The target is a peptidase M10 metallopeptidase domain-containing protein from a Thermoleophilia bacterium.

Target sequence: MQVRRHHRATALVVARSTGTQRVSASQLTTARVAVSKLPAADRALLARHGLRVELVPATALEDGMLGATSIVRDADGRWAPTTIRVASRIHGRGVESLAEVVQHEVGHAISVLRSQDRSEDAAGAYARTH

Starting minibinder sequence: EREFILASSADGIVSADRIFDPATGITRLVFRIRRPDPRDGRLRESFRLIERDAAGRVLRAADDPRAP

The two are predicted to dock like this:
């Protein structure tokens, strides 16, 4: 039983409802289940860097985006993820599509943290293996 | 103020470069888009520019900008 220091999925996913645009409990649960399937080392890495998956209304993302992992150059000139955001409602798709986007965006963050790899291929491979 | 966004999209958007100018309040987004060309299946890269004012109104939109 994983009790401490490997950061539970409930602590790594947060809902960011805005006004009447609310994140449902079912959406939150789906995202948390997706994060719970990740390796414990990866969940710990997210927690160590203060990263959480933020479920947001689709209007909080740029038009056409289902998910967005923001990165900036840090003081050492390396890329560092700062936010991981996923649209809580993904049009025309079930909860599996939400789970896939969550794992893809986490894949971006992990790939940047571990190898400075910003590619879509790295994030896609990450999502397929978890 | 500069932010690089790695994206998931049904429309082929793979990333965006977001630049905010605090002197004008204008946000400039340059989207990188990669899609298979329907004529030959080859992966083609294109760009989209959007500029918005502080209220979110679109001031400029252009496709395939090289130097917006």
């Amino acid at each position: 039983m994983q009790v401490r220091r490997h950061h539970r999925a409930t602590a790594l996913v947060v809902a960011r409802s805005t006004g009447t645009q609310r994140v449902s409990a079912s959406q939150l649960t789906t995202a948390r289940v997706a994060v719970s399937k990740l390796p414990a080392a990866d969940r710990a890495l997210l927690a160590r860097h203060g990263l959480r998956v933020e479920l947001v209304p689709a209007t909080a993302l740029e038009d056409g985006m289902l998910g967005a992992t923001s990165i900036v150059r840090d003081a050492d000139g390396r890329w560092a993820p700062t936010t991981i955001r996923v649209a809580s409602r993904i049009h025309g798709r079930g909860v599996e599509s939400l789970a896939e986007v969550v794992q893809h965006e986490v894949g971006h963050a992990i790939s940047v943290l571990r190898s400075q790899d910003r590619s879509e291929d790295a994030a896609g491979a990450y999502a397929r293996t978890h | 103020e500069r932010e690089f966004i790695l994206a998931s999209s049904a429309d082929g958007i793979v990333s965006a470069d977001r630049i905010f100018d605090p002197a004008t309040g204008i946000t400039r987004l340059v989207f990188r888009i990669r899609r298979p060309d329907p004529r030959d299946g080859r992966l083609r890269e294109s760009f989209r520019l959007i500029e918005r004012d502080a209220a979110g109104r679109v001031l400029r939109a252009a496709d395939d900008p090289r130097a917006p």

The structures and outcomes here are computed predictions, and none has been measured.

Problem: Binder Arg52 forms a salt bridge with target Glu62. Say whether R52K raises predicted binding.

Solution: It doesn't; predicted binding is flat. Lysine keeps the salt bridge, so either positive side chain seems to serve. The starting design stays.

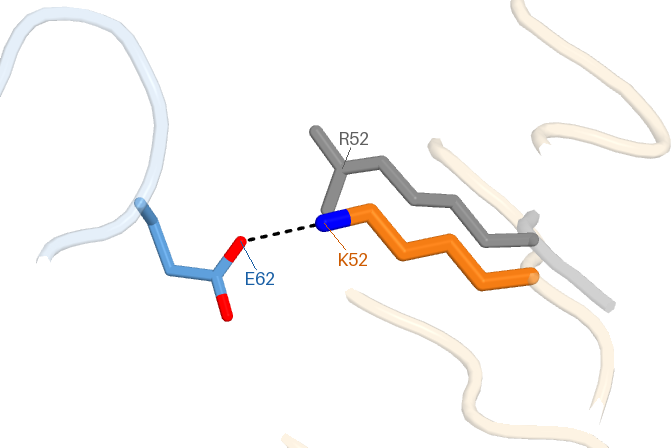
R52K beside target Glu62, with the old side chain gray, the new one orange and the target's residues blue. These views use one predicted model apiece and draw its polar contacts as dashes; the discussion ignores those that don't recur across predictions.

Problem: In the binder, Ala7 rests on target Met65, Ser8 hydrogen-bonds to target Leu66, Gly67 and Glu105, and Ala10 grazes target Gly64 and Leu66. Can you tell me whether A7N/S8W/A10Y improves or worsens predicted binding?

Solution: It worsens it greatly and is dropped. The model cannot place the binder reliably. Larger side chains may crowd this stretch, but no single mutation can be blamed.

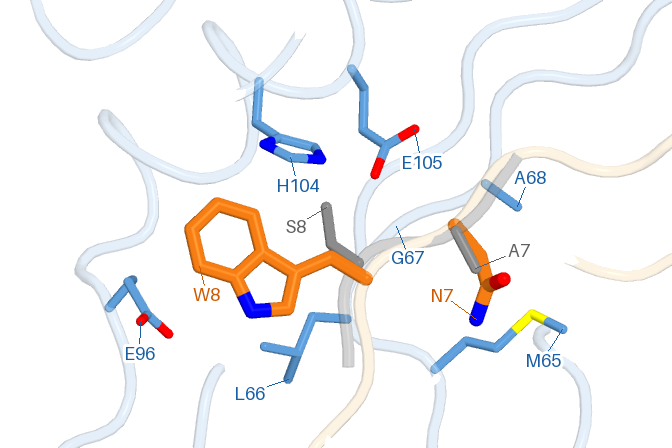
S8W and A7N near target Met65, Leu66, Gly67 and Glu105.

Problem: Binder Asp11 sits in a loop, just brushing target Gly64. Does D11M undermine the best design so far?

Solution: Yes, predicted binding falls, and Asp11 stays. Methionine lies more fully against Gly64, yet a long nonpolar side chain may be a poor fit for this loop.

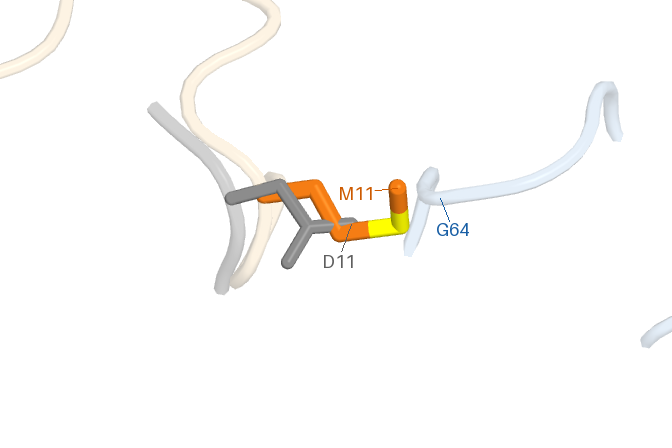
D11M beside target Gly64.

Problem: Binder Phe4 pairs its backbone with target Ile71 and leans on Ile71 and Trp79. Binder Ser8 bonds to target Leu66, Gly67 and Glu105, and binder Leu29 touches target Glu62. Say whether F4M/S8A/L29Y raises predicted binding.

Solution: It doesn't; it lowers it sharply and is discarded. No dependable model of the complex emerges, so there are no contacts to show which mutation is responsible.

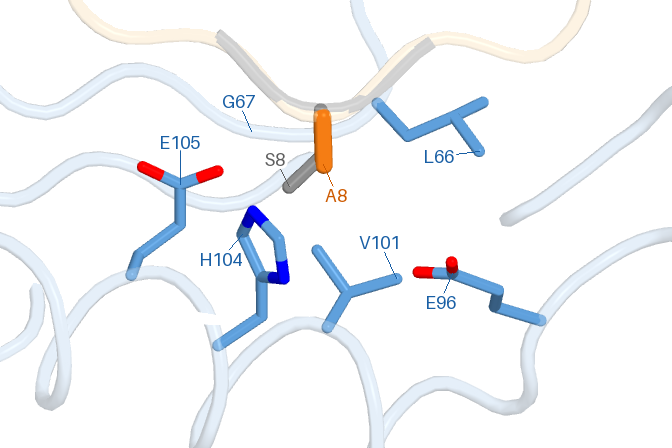
S8A near target Leu66, Gly67 and Glu105.

Problem: Binder Ser8 bonds through its backbone to target Leu66, Gly67 and Glu105, and through its hydroxyl to Glu105. Can you tell me whether S8K improves or worsens predicted binding?

Solution: It improves it, and S8K is carried forward. Lys8 keeps the backbone bonds, stretches along target Val101 and His104, and forms a salt bridge with target Glu96. That reach and charge probably outweigh losing the hydroxyl bond and the contacts of binder Ser9 and Ile13 with target Gly64.

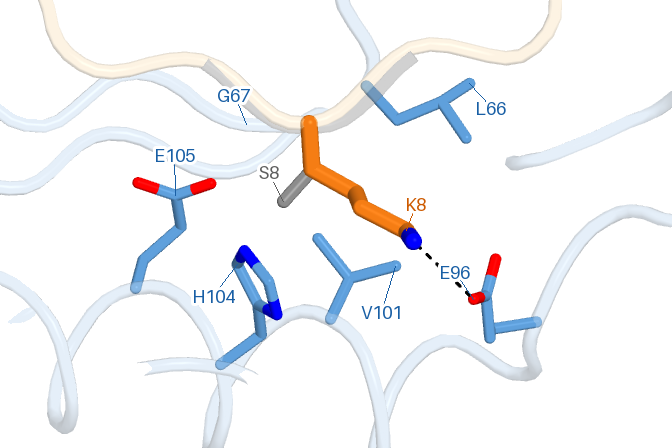
S8K among target Glu96, Val101, His104 and Glu105.

Problem: The ring of binder Phe4 lies against target Ile71 and Trp79. Does F4L undermine the best design so far?

Solution: No, it keeps pace in the prediction, though it is not adopted. Leucine preserves the packing and the backbone bond to Ile71, suggesting that this hydrophobic patch does not require a ring. Binder Glu3 also meets target Val72, and binder Arg18 pairs with target Glu62, with no net gain.

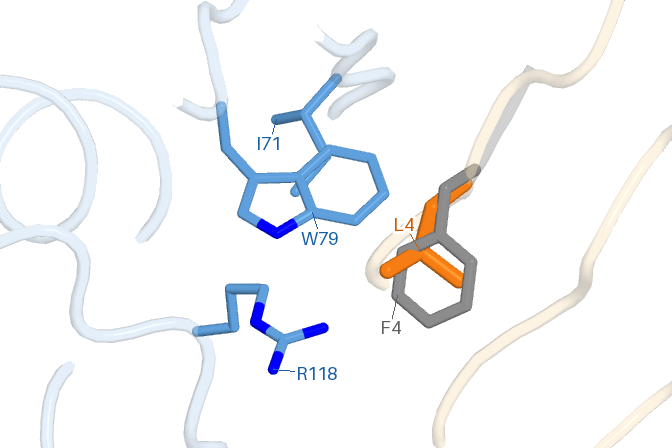
F4L beside target Ile71 and Trp79.

Problem: Binder Asp11 makes only glancing contact with target Gly64. Say whether D11N raises predicted binding.

Solution: It does, and D11N is kept. Asn11 settles against Gly64 and hydrogen-bonds to the backbone of target Asp63, while binder Ala10 gains a backbone bond with Gly64. Methionine also removed the negative charge and fared worse, so the benefit likely involves the amide's hydrogen bonding.

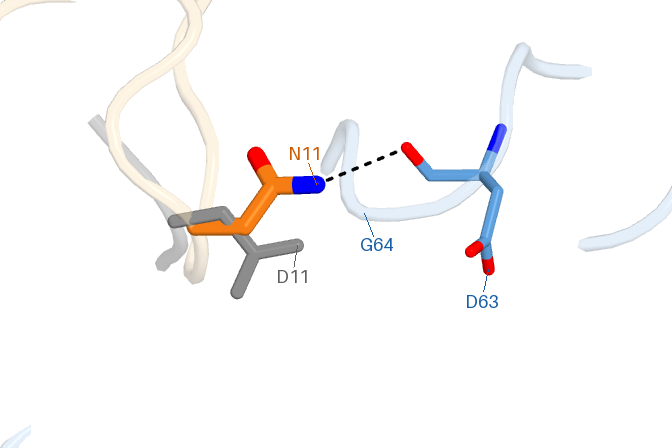
D11N beside target Asp63 and Gly64.

Problem: Binder Leu6 pairs its backbone with target Thr69 and nestles among target Ile71, His108 and Arg118. Can you tell me whether L6H improves or worsens predicted binding?

Solution: It worsens it, so Leu6 stays. Histidine keeps those contacts and adds a hydrogen bond to Arg118, but binder Ile5 loses touch with target Met65. The site may prefer nonpolar packing to an extra polar bond.

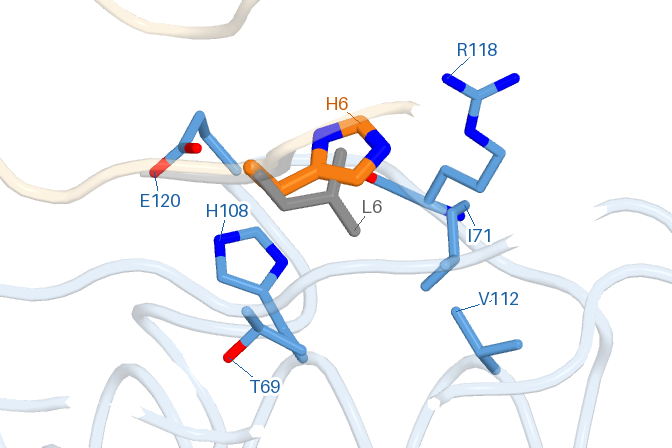
L6H among target Thr69, Ile71, His108 and Arg118.

Problem: In the binder, Glu3 hydrogen-bonds to target Ser70, Phe4 covers target Ile71 and Trp79, and Lys8 forms a salt bridge with target Glu96. Does E3D/F4K/K8M undermine the best design so far?

Solution: Yes, predicted binding drops steeply, and the set is rejected. Asp3 touches target Val72 in place of Ser70, Lys4 brings a positive charge near target Arg118, and Met8 keeps the packing but loses the salt bridge. Each could contribute, and this trial cannot separate them.

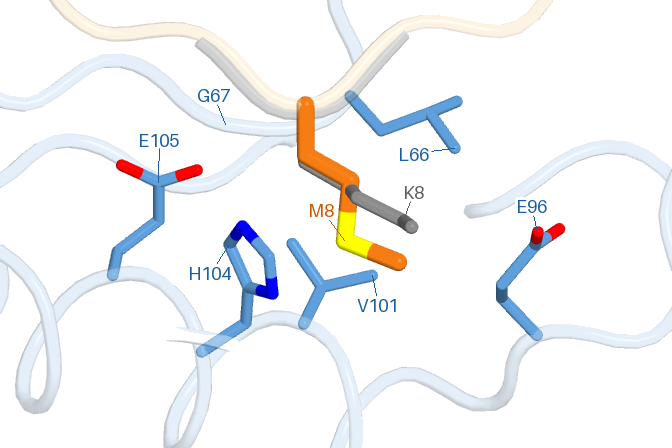
K8M near target Glu96, Val101, His104 and Glu105.

Problem: Binder Ala10 shares a backbone bond with target Gly64, binder Val14 touches target Glu120, and binder Asp64 has no lasting contact with the target. Say whether A10I/V14I/D64V raises predicted binding.

Solution: It does, and all three mutations are carried forward. Ile10 keeps its backbone bond and adds packing against target Gly64, Leu66 and Val95. Ile14 still touches Glu120, Val64 remains off the interface, and binder Lys8 slips away from target Val101. The hydrophobic contact at position 10 is a plausible cause, but that mutation is not tested alone.

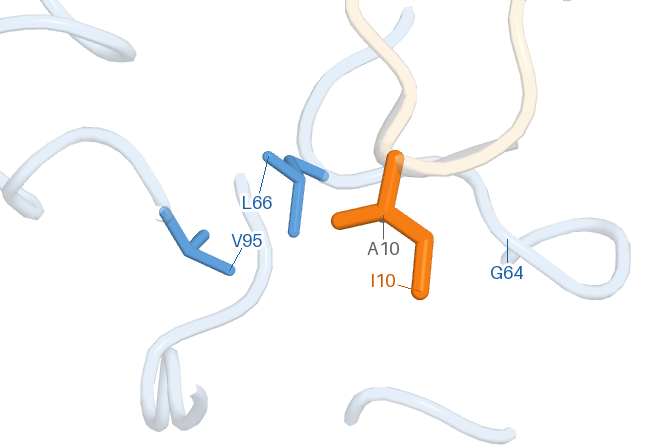
A10I beside target Gly64, Leu66 and Val95.

Problem: Binder Phe4 rests on target Ile71 and Trp79, binder Asn11 bonds to the backbone of target Asp63, and binder Arg52 pairs with target Glu62. Can you tell me whether F4L/N11R/R52N improves or worsens predicted binding?

Solution: It worsens it greatly and is dropped. Leu4 keeps its contacts, Arg11 trades the hydrogen bond for a salt bridge with Asp63, and Asn52 lets go of Glu62. F4L alone was neutral earlier, which points toward the other two mutations without deciding between them.

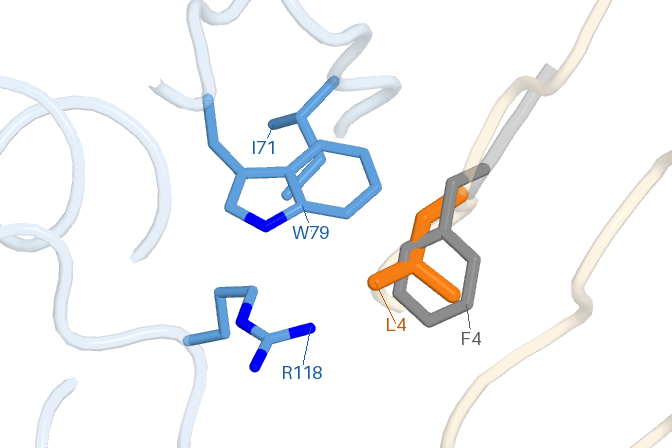
F4L near target Ile71 and Trp79.

Problem: Binder Ile5, in the first strand, sits against target Met65 and Ala68. Does I5A undermine the best design so far?

Solution: Yes, predicted binding falls a long way, so Ile5 stays. Alanine only skims target Ala68, Thr69 and Ser70, and the binder shifts position. Isoleucine's hydrophobic bulk probably holds the strand in place.

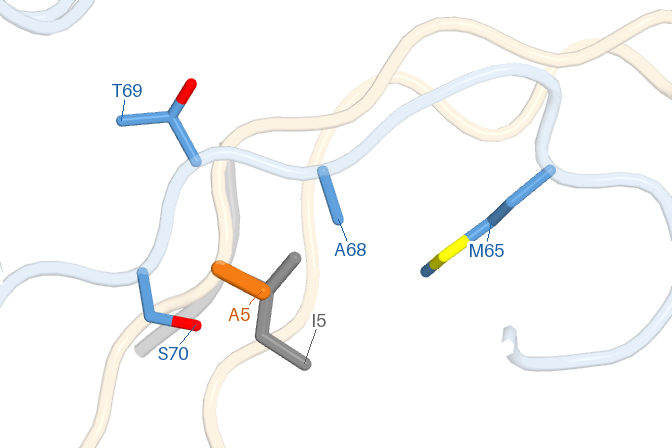
I5A near target Met65, Ala68, Thr69 and Ser70.

Problem: Binder Ala7 also touches target Met65. Say whether A7I raises predicted binding.

Solution: It doesn't; it lowers it, and Ala7 is retained. Ile7 contacts Met65 and binder Lys8 gains contact with target Leu66, but binder Ile5 loses Met65. A larger residue here may compete with Ile5 for the same methionine.

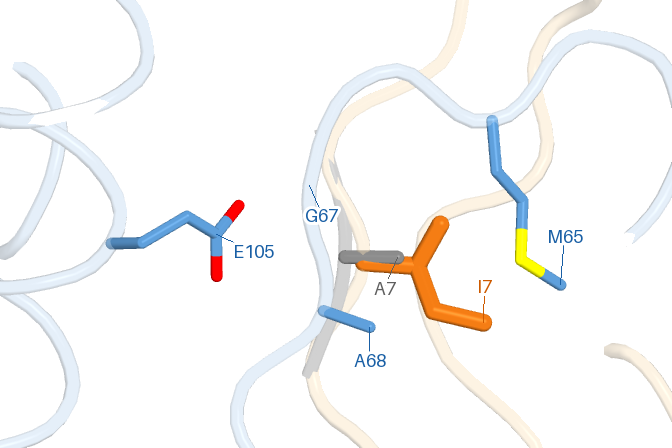
A7I near target Met65, Gly67, Ala68 and Glu105.

Problem: In the binder, Phe4 lies on target Ile71 and Trp79, Phe31 on target Glu62 and Met65, and Arg52 forms a salt bridge with Glu62. Can you tell me whether F4L/F31L/R52H improves or worsens predicted binding?

Solution: It worsens it and is not kept. Leu4 holds its contacts, but neither Leu31 nor His52 stays in touch with the target. Weaker support around Glu62 and Met65 is the likely cost, though the share of each mutation is unknown.

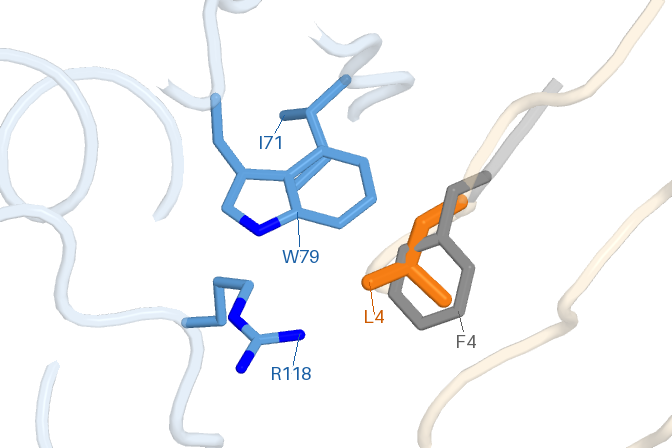
F4L next to target Ile71 and Trp79.

Problem: Binder Arg42 makes no consistent contact with the target. Does R42A undermine the best design so far?

Solution: No, predicted binding holds level, as might be expected when alanine is likewise off the interface. The mutation is not adopted.

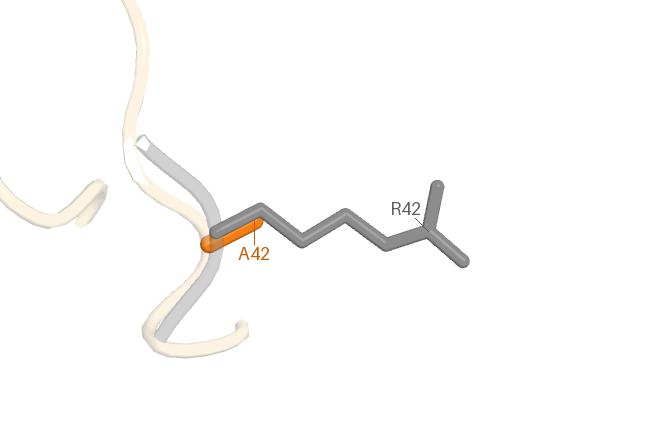
R42A, with no target residue near enough to draw.

Problem: Binder Ile14, in the second strand, rests against target Glu120. Say whether I14M raises predicted binding.

Solution: It doesn't; it lowers it, so Ile14 stays. Methionine still touches Glu120, while binder Lys8 gains target Leu66 and binder Ile5 loses target Met65. The local contacts do not explain the decline, though a branched side chain may steady the strand better.

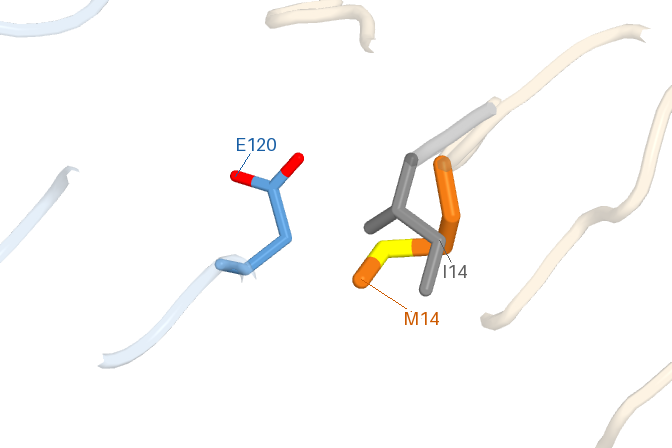
I14M beside target Glu120.

The best design overall carries S8K/A10I/N11 changes together with V14I/D64V, position 11 having been set by D11N. It is predicted to bind far better than the starting design, with a confidently modelled interface.

Final sequence: EREFILAKSINGIISADRIFDPATGITRLVFRIRRPDPRDGRLRESFRLIERDAAGRVLRAADVPRAP

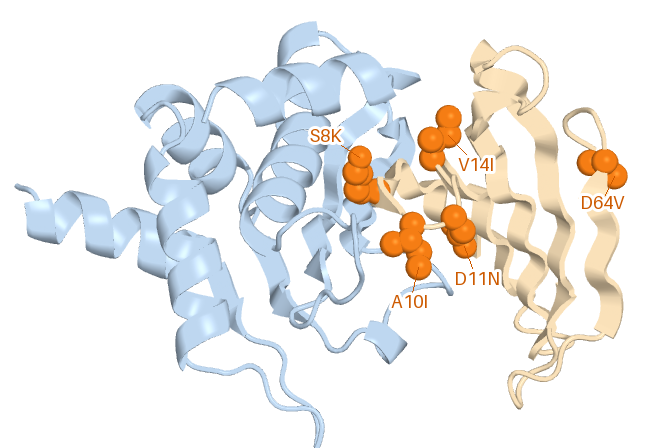
The whole final complex, with the target pale blue, the binder pale orange and the side chains that differ from the start as orange spheres.

The predictions favor a binder whose first strand pairs with the target's backbone from Leu66 to Ile71, through binder positions 4, 6 and 8. Along that strand they favor phenylalanine or leucine at 4 against target Ile71 and Trp79, isoleucine at 5 against target Met65 and Ala68, leucine at 6, a small residue at 7, and lysine at 8 to reach target Glu96.

In the following loop, they favor asparagine at 11 to bond with the backbone of target Asp63. Isoleucine at 10, against target Leu66 and Val95, also looks useful, though it is seen only alongside other mutations. A positive side chain at 52 and phenylalanine at 31 appear to support the contact around target Glu62.

The predictions argue against shrinking Ile5, placing histidine at 6 or isoleucine at 7, and using methionine at 11 or 14. Several of these setbacks share the loss of contact between binder Ile5 and target Met65, which makes that contact worth preserving.